# A helical minibinder against a Man1/Src1-like C-terminal domain-containing protein from Mucor

The target is the Man1/Src1-like C-terminal domain-containing protein from Mucor.

Target sequence: MNYRYTLKINALMHDIIVELQTKRERHVKYPHVYPSAAVSATHIRSTIVNPTQLSTFEDWQCVLERLDAHPLLRKSMKEEKGDFIEYWEILI

Starting binder sequence: MAEEPFEIAARLLKRLVRPDARDEDFDEARRRARELFRSDDPDVRFLAKILRKLLRGLKPDKLTSADRFKLAQAYQNAKDAAARIEARERRRR

In silico complex, binder last:
Amino acid sequence: MNYRYTLKINALMHDIIVELQTKRERHVKYPHVYPSAAVSATHIRSTIVNPTQLSTFEDWQCVLERLDAHPLLRKSMKEEKGDFIEYWEILI
Amino acid sequence: MAEEPFEIAARLLKRLVRPDARDEDFDEARRRARELFRSDDPDVRFLAKILRKLLRGLKPDKLTSADRFKLAQAYQNAKDAAARIEARERRRR
Repeated sequence: MNYRYTLKINALMHDIIVELQTKRERHVKYPHVYPSAAVSATHIRSTIVNPTQLSTFEDWQCVLERLDAHPLLRKSMKEEKGDFIEYWEILI
Repeated sequence: MAEEPFEIAARLLKRLVRPDARDEDFDEARRRARELFRSDDPDVRFLAKILRKLLRGLKPDKLTSADRFKLAQAYQNAKDAAARIEARERRRR
């Protein structure tokens, strides 16, 4: 029943992890140009998630729950101009 | 003019994250979540379910930093959903 959905969520998770790893690598290689390995959740959602068919509120919550379970992912929150921006960073 | 459910949730959650939030703000948010649970839109019902679980037992004078993080996260998720809905509706003209 949910086979196609599971495949889509797993592929999305893979793409998100790869993006975070890419940002980690460029930070390590060029720390003066890229002083942080963190990426905003908004950026990930707009560039990776929104182009897919997995854009419902429930789909996004499913992704967030799986990211919460990832042992090497760090999350932080910044308040900017009265708004809140969540940032993700992978430690490897 | 009826306010979109995800905009309602975002507005309520943003108030709850503020340091001056009061008990009645939390009571209002819980009441609103019960109303949203009656929606025939499954995304709105799912939002209501998340809000109900998140807000259960929270009091403004006893919020932990983990509670505040989860409130802010829920705020951002509702705000993003509202923005996506508005963008989609704009394209339908």

The structures and the binding effects described here were all calculated; none was measured in the laboratory.

1. Step 1 makes the edit F46Y in helix 3 of the binder. It is predicted to destabilize the complex strongly, so the starting design remains the running best. F46 lies against F57, E58 and Q61 of the target, an aromatic side chain meeting another aromatic ring and its more polar neighbors. Tyrosine keeps the ring but adds a hydroxyl, and the model no longer finds a clear placement for the binder. A likely reason is that the added polar group is poorly accommodated in a contact that the plain ring fills well.

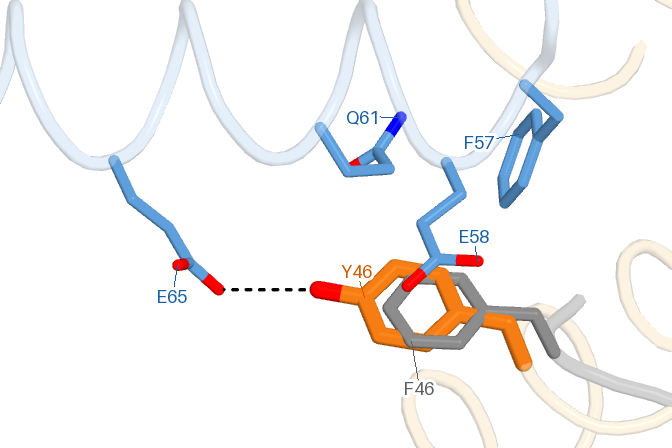
F46Y in close-up, with the old side chain in gray, the new one in orange and target residues F57, E58, Q61 and E65 in blue. The close-ups each come from a single predicted structure, whose polar contacts are dashed; the discussion ignores those that don't recur across predictions.

2. Step 2 makes the edit K79I in helix 4. By the model, the variant is much less likely to bind than the running best, which stays unchanged. K79 forms a salt bridge with D83 of the target, pairing a positive charge with a negative one. Isoleucine is uncharged and cannot replace that pairing, and no trustworthy arrangement of the two chains emerges. The loss of charge complementarity at D83 probably accounts for much of the penalty.

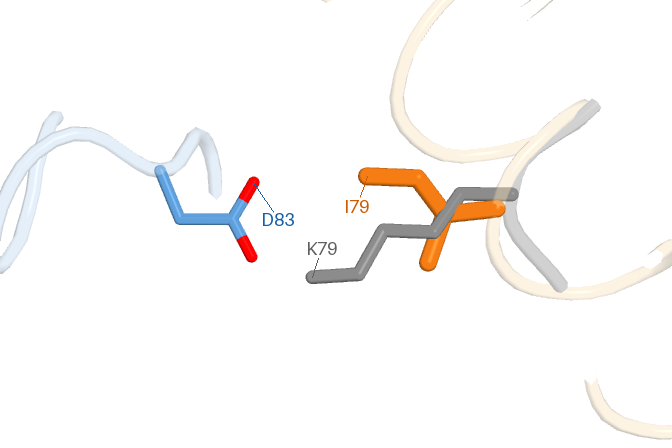
K79I laid onto the earlier design's pose, beside target residue D83.

3. Step 3 makes the edit Q73I, also in helix 4. It is predicted to be highly deleterious, and the starting design is kept. Q73 hydrogen-bonds to E86 of the target and also rests against it. Isoleucine offers bulk but no hydrogen-bonding group in its side chain, so it leaves the charged E86 without its polar partner. That mismatch is a plausible cause of the drop, although the variant's own contacts cannot be read because its predicted position is uncertain.

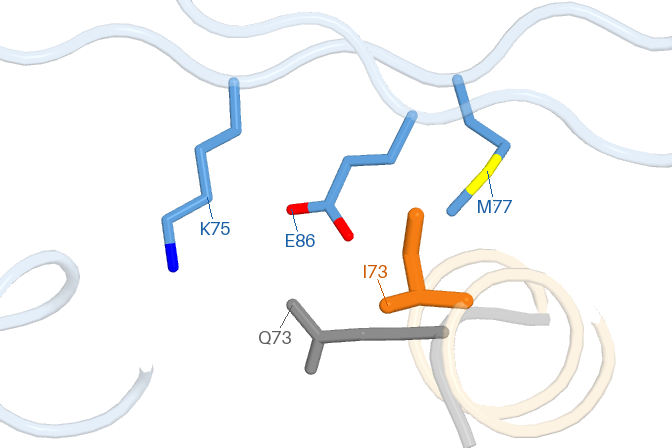
Q73I laid onto the earlier design's pose, with target residues K75, M77 and E86.

4. Step 4 makes the edit N77W, one helical turn further along helix 4. The variant ranks far lower than the running best and is not carried forward. N77 is a small polar residue that hydrogen-bonds to W60 of the target. Tryptophan is much larger, and the model cannot place the resulting binder with any certainty. The extra bulk probably does not fit where a compact amide did, even with an aromatic target residue close by.

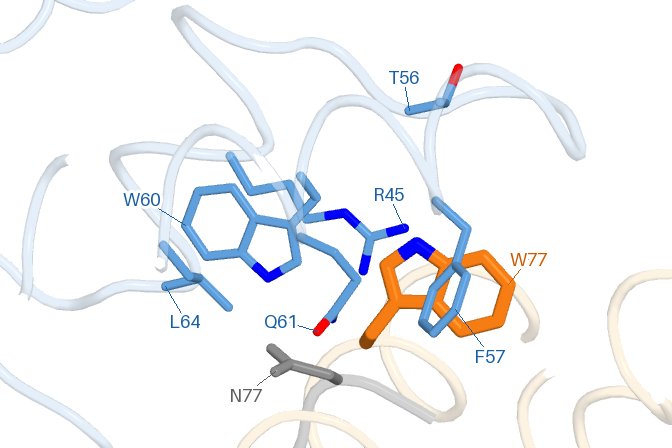
N77W in close-up, with target residues R45, T56, F57, W60, Q61 and L64.

5. Step 5 makes the edit L47I in helix 3. It is predicted to weaken binding greatly, leaving the running best as it was. L47 makes a hydrophobic contact with F57 of the target. Isoleucine is just as greasy and about the same size, differing mainly in where its side chain branches. The recorded contact does not explain so large a loss; sensitivity to side-chain shape is possible, but remains a guess.

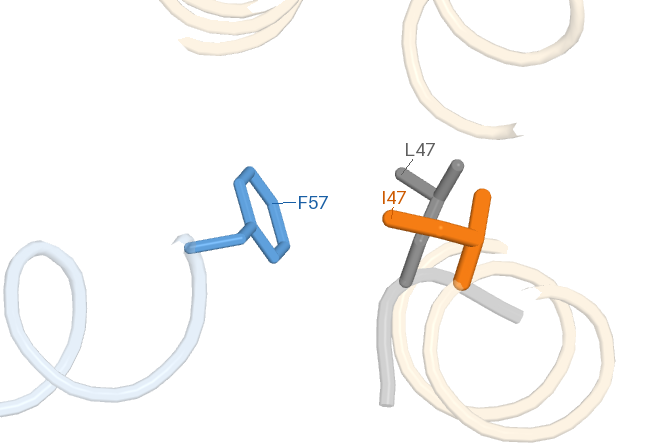
L47I laid onto the earlier design's pose, beside target residue F57.

6. Step 6 makes the edit Y75L in helix 4. The complex is predicted to be much less stable, and the edit is dropped. Y75 does two jobs in the running best: it hydrogen-bonds to D83 of the target and lies against both D83 and F84. Leucine can supply hydrophobic contact, but it has neither the hydroxyl nor the aromatic ring. Losing the polar half of this mixed role probably hurts, since D83 is charged.

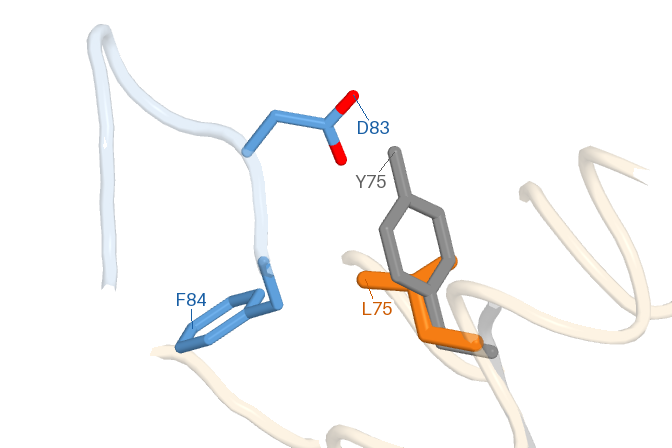
Y75L laid onto the earlier design's pose, with target residues D83 and F84.

7. Step 7 makes the edit F69R in helix 4. By the model it is strongly deleterious, and the starting design still leads. F69 covers K75, S76 and M77 on a strand of the target. Arginine replaces this neutral aromatic ring with a long, positively charged side chain. Repulsion from the positive charge of K75, together with lost hydrophobic contact at M77, is a reasonable explanation, though the variant has no dependable predicted pose in which to check it.

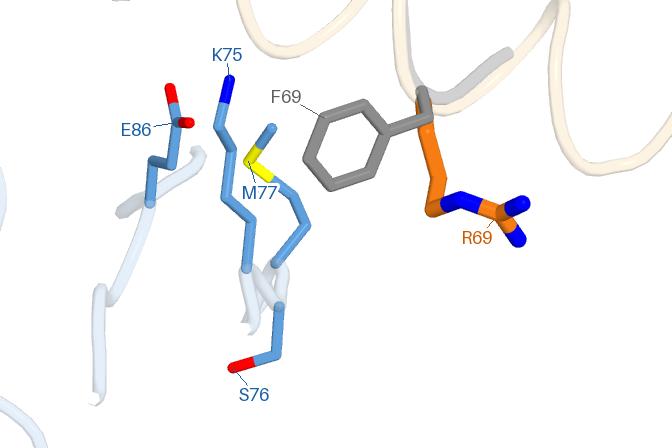
F69R laid onto the earlier design's pose, with target residues K75, S76, M77 and E86.

8. Step 8 makes the edit Q76F in helix 4. The model expects much weaker binding, so the running best does not change. The side chain of Q76 hydrogen-bonds to the backbone of F84 in the target and also touches that residue. Phenylalanine could in principle meet F84 ring to ring, but it cannot form the hydrogen bond. The result is consistent with the polar link mattering more here than added aromatic surface.

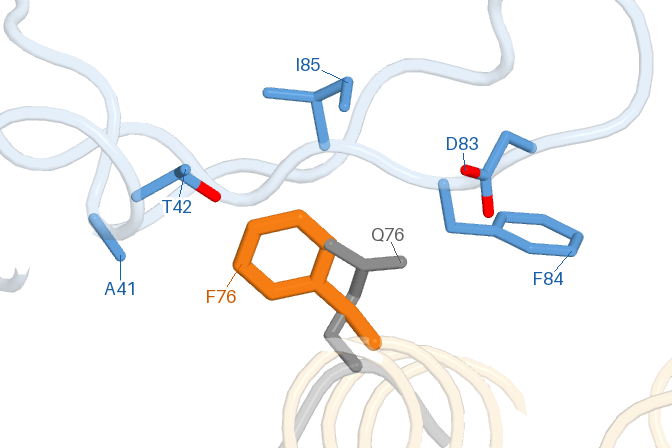
Q76F laid onto the earlier design's pose, with target residues A41, T42, D83, F84 and I85.

9. Step 9 returns to position 47 with the edit L47K. This variant, too, is predicted to bind far more weakly than the running best and is set aside. The leucine it replaces sits against F57 of the target. Lysine is longer and carries a positive charge, a poor match for a contact made between hydrophobic groups. Charge may therefore contribute here, but it cannot be the whole story at this position, because uncharged isoleucine also fares badly.

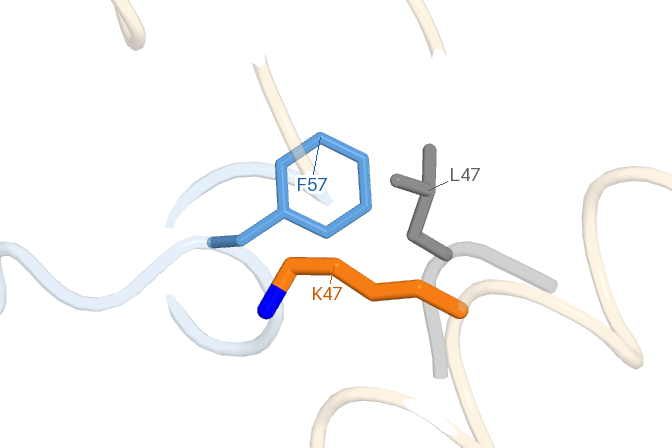
L47K laid onto the earlier design's pose, beside target residue F57.

10. Step 10 makes the edit D43I in helix 3. It ranks well below the running best, which is retained. D43 touches F57 of the target and has the like-charged E58 nearby. Isoleucine removes that unfavorable charge pairing and adds hydrophobic surface, so on simple grounds it might be expected to help. The prediction goes the other way, and the listed contacts do not show why.

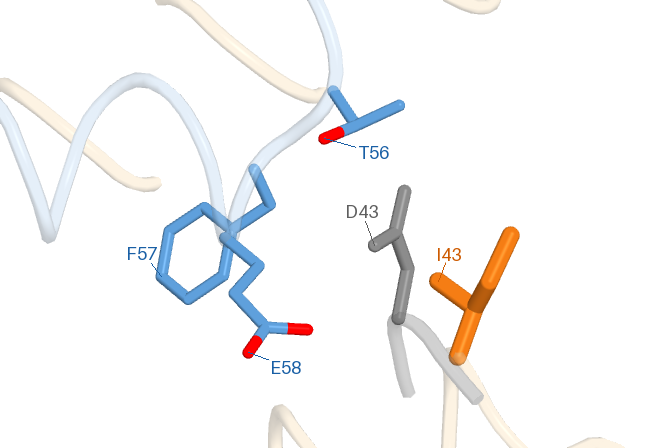
D43I laid onto the earlier design's pose, with target residues T56, F57 and E58.

11. Step 11 makes the edit A81G in helix 4. It is predicted to be deleterious, by a plain margin, and is not kept. A81 has only marginal contact with R45 and F57 of the target, so little direct binding surface is at stake. Glycine removes the small methyl side chain and is known to make helices more flexible. A less firmly held helix 4 could explain the loss better than the missing contact does, but this remains an inference.

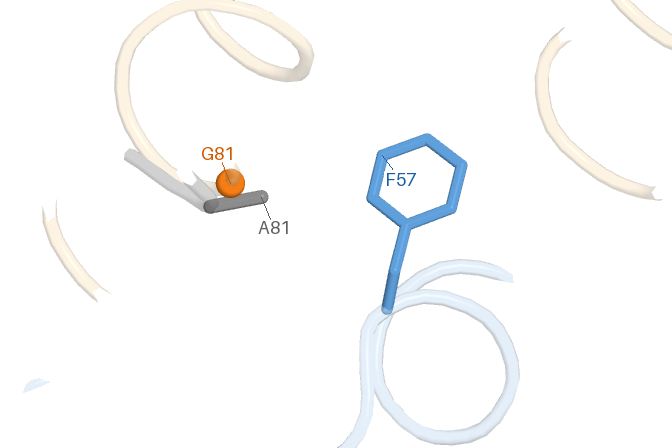
A81G in close-up, beside target residue F57.

12. Step 12 makes the edit Q73N in helix 4. The change is predicted to destabilize the complex by a large margin, and the starting design stays in place. Asparagine keeps the amide of glutamine but is shorter. In the running best, Q73 both hydrogen-bonds to and rests against E86 of the target. The shorter side chain may not reach E86 as well. Together with the poor result for isoleucine, this suggests that position 73 needs both polarity and length.

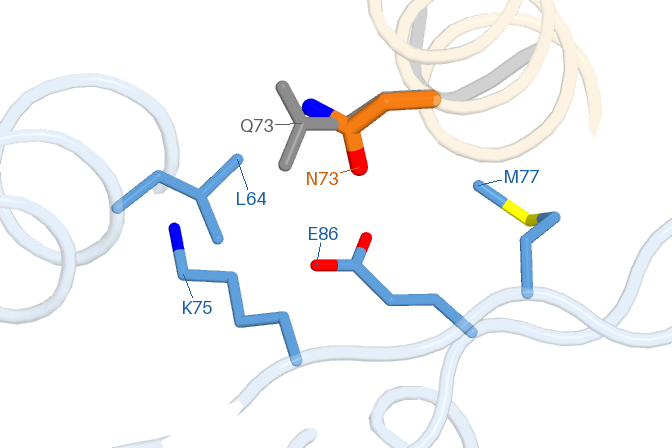
Q73N laid onto the earlier design's pose, with target residues L64, K75, M77 and E86.

13. Step 13 makes the edit F69Y in helix 4. It is predicted to be beneficial, by a plain margin, and becomes the new running best. The original phenylalanine lies over K75, S76 and M77 of the target. Tyrosine retains contact with S76 and M77, and adds both contact and a hydrogen bond to E86. The gain probably comes from keeping the aromatic ring while giving E86 a polar partner. Elsewhere, D43 now touches T56 and hydrogen-bonds to the backbone of E58, and Q76 reaches I85, while the hydrogen bond from N77 to W60 disappears.

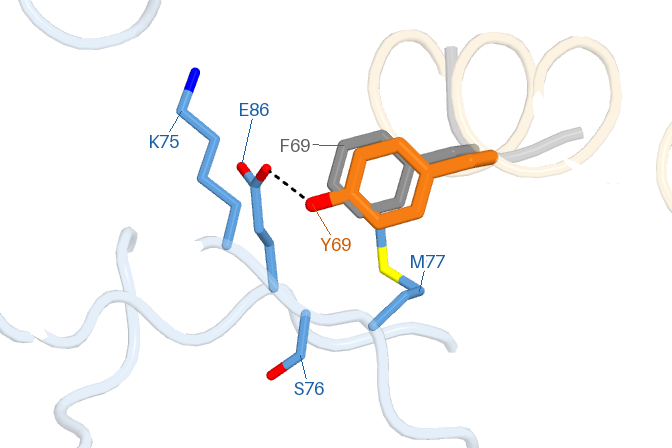
F69Y in close-up, with target residues K75, S76, M77 and E86.

14. Step 14 makes the edit K79E on the design that now carries Y69. The variant is much less likely to bind, by the model, and the running best is unchanged. K79 pairs its positive charge with D83 of the target. Glutamate reverses the charge, placing a negative group where another negative group waits. Repulsion is the likely cause, and the earlier failure of neutral isoleucine fits the same need for a positive charge.

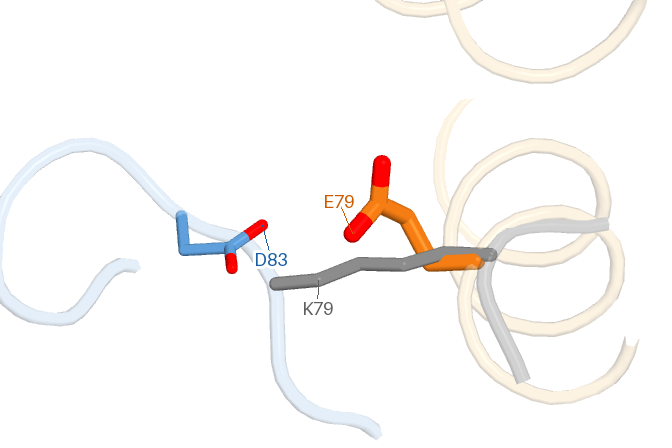
K79E laid onto the earlier design's pose, beside target residue D83.

15. Step 15 makes the edit Q73N again, this time alongside Y69. It still ranks far below the running best and is not adopted. Q73 continues to hydrogen-bond to E86 of the target and rest against it, even though Y69 now engages the same residue. The new tyrosine evidently does not make up for shortening the side chain at 73. Insufficient reach remains the simplest explanation.

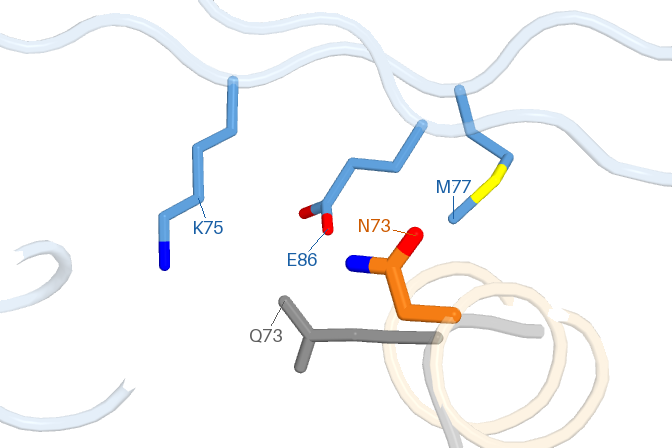
Q73N laid onto the pose of the design carrying Y69, with target residues K75, M77 and E86.

16. Step 16 makes the edit R84H near the end of helix 4. It is predicted to stabilize the complex strongly and replaces the running best. R84 lies against R45 of the target, placing two positive charges close together. Histidine instead touches N50 and hydrogen-bonds to it. Relief from charge repulsion, combined with a polar partner, is a likely source of the gain. Other contacts shift as well: N77 hydrogen-bonds to W60 and, through its backbone, to R45; D80 exchanges its salt bridge with R45 for a hydrogen bond to T42; and I50 loses its contacts with F57 and Q61.

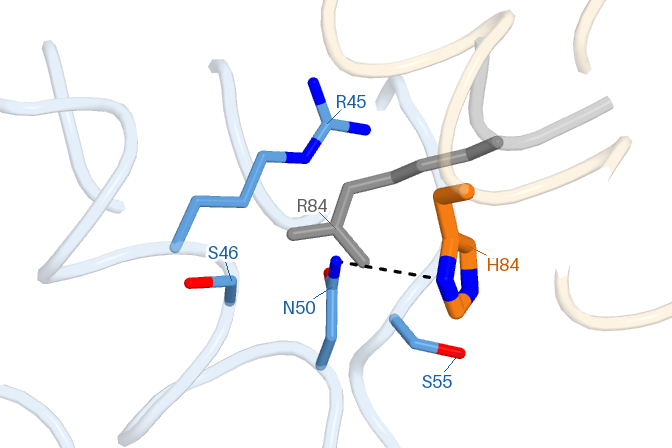
R84H in close-up, with target residues R45, S46, N50 and S55.

The overall best design is therefore the starting binder with F69Y and R84H, and it is predicted to bind far more tightly than the start.

Final binder sequence: MAEEPFEIAARLLKRLVRPDARDEDFDEARRRARELFRSDDPDVRFLAKILRKLLRGLKPDKLTSADRYKLAQAYQNAKDAAAHIEARERRRR

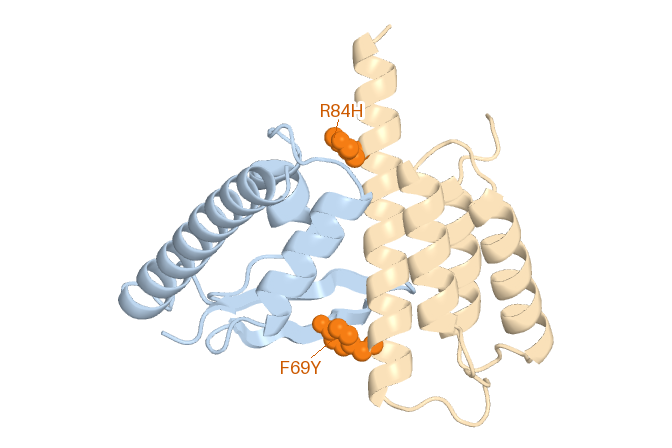
The whole final complex, with the target in pale blue, the binder in pale orange and the side chains that differ from the start shown as orange spheres.

What this target wants from a binder

The predictions favor a binder that meets the target through helices 3 and 4, with hydrophobic and polar contacts each in their own place. Around F57, they favor keeping phenylalanine at 46 and leucine at 47. Tyrosine at 46, and isoleucine or lysine at 47, all score poorly, so similarity in size or greasiness is not a safe guide. D43 is also best kept, although the reason is less clear.

Along the target's strands, the polar and charged residues need matching partners. Position 79 favors a positive charge facing D83; neutral and negative replacements both fail. Position 73 favors glutamine, long enough and polar enough for E86. Position 69 favors an aromatic ring with a hydroxyl, which serves M77 and E86 together, whereas arginine does badly. Tyrosine at 75 and glutamine at 76 also appear worth keeping, each having been tested with one hydrophobic replacement that lost its hydrogen bond.

Near R45 and N50, the predictions favor histidine over arginine at position 84, a change tested only with Y69 already present. At 77, a compact asparagine is preferred to tryptophan, and at 81 alanine is preferred to glycine. The main things to avoid are positive charge beside K75 or R45, negative charge beside D83, and hydrophobic replacements that leave a charged or polar target group without its partner.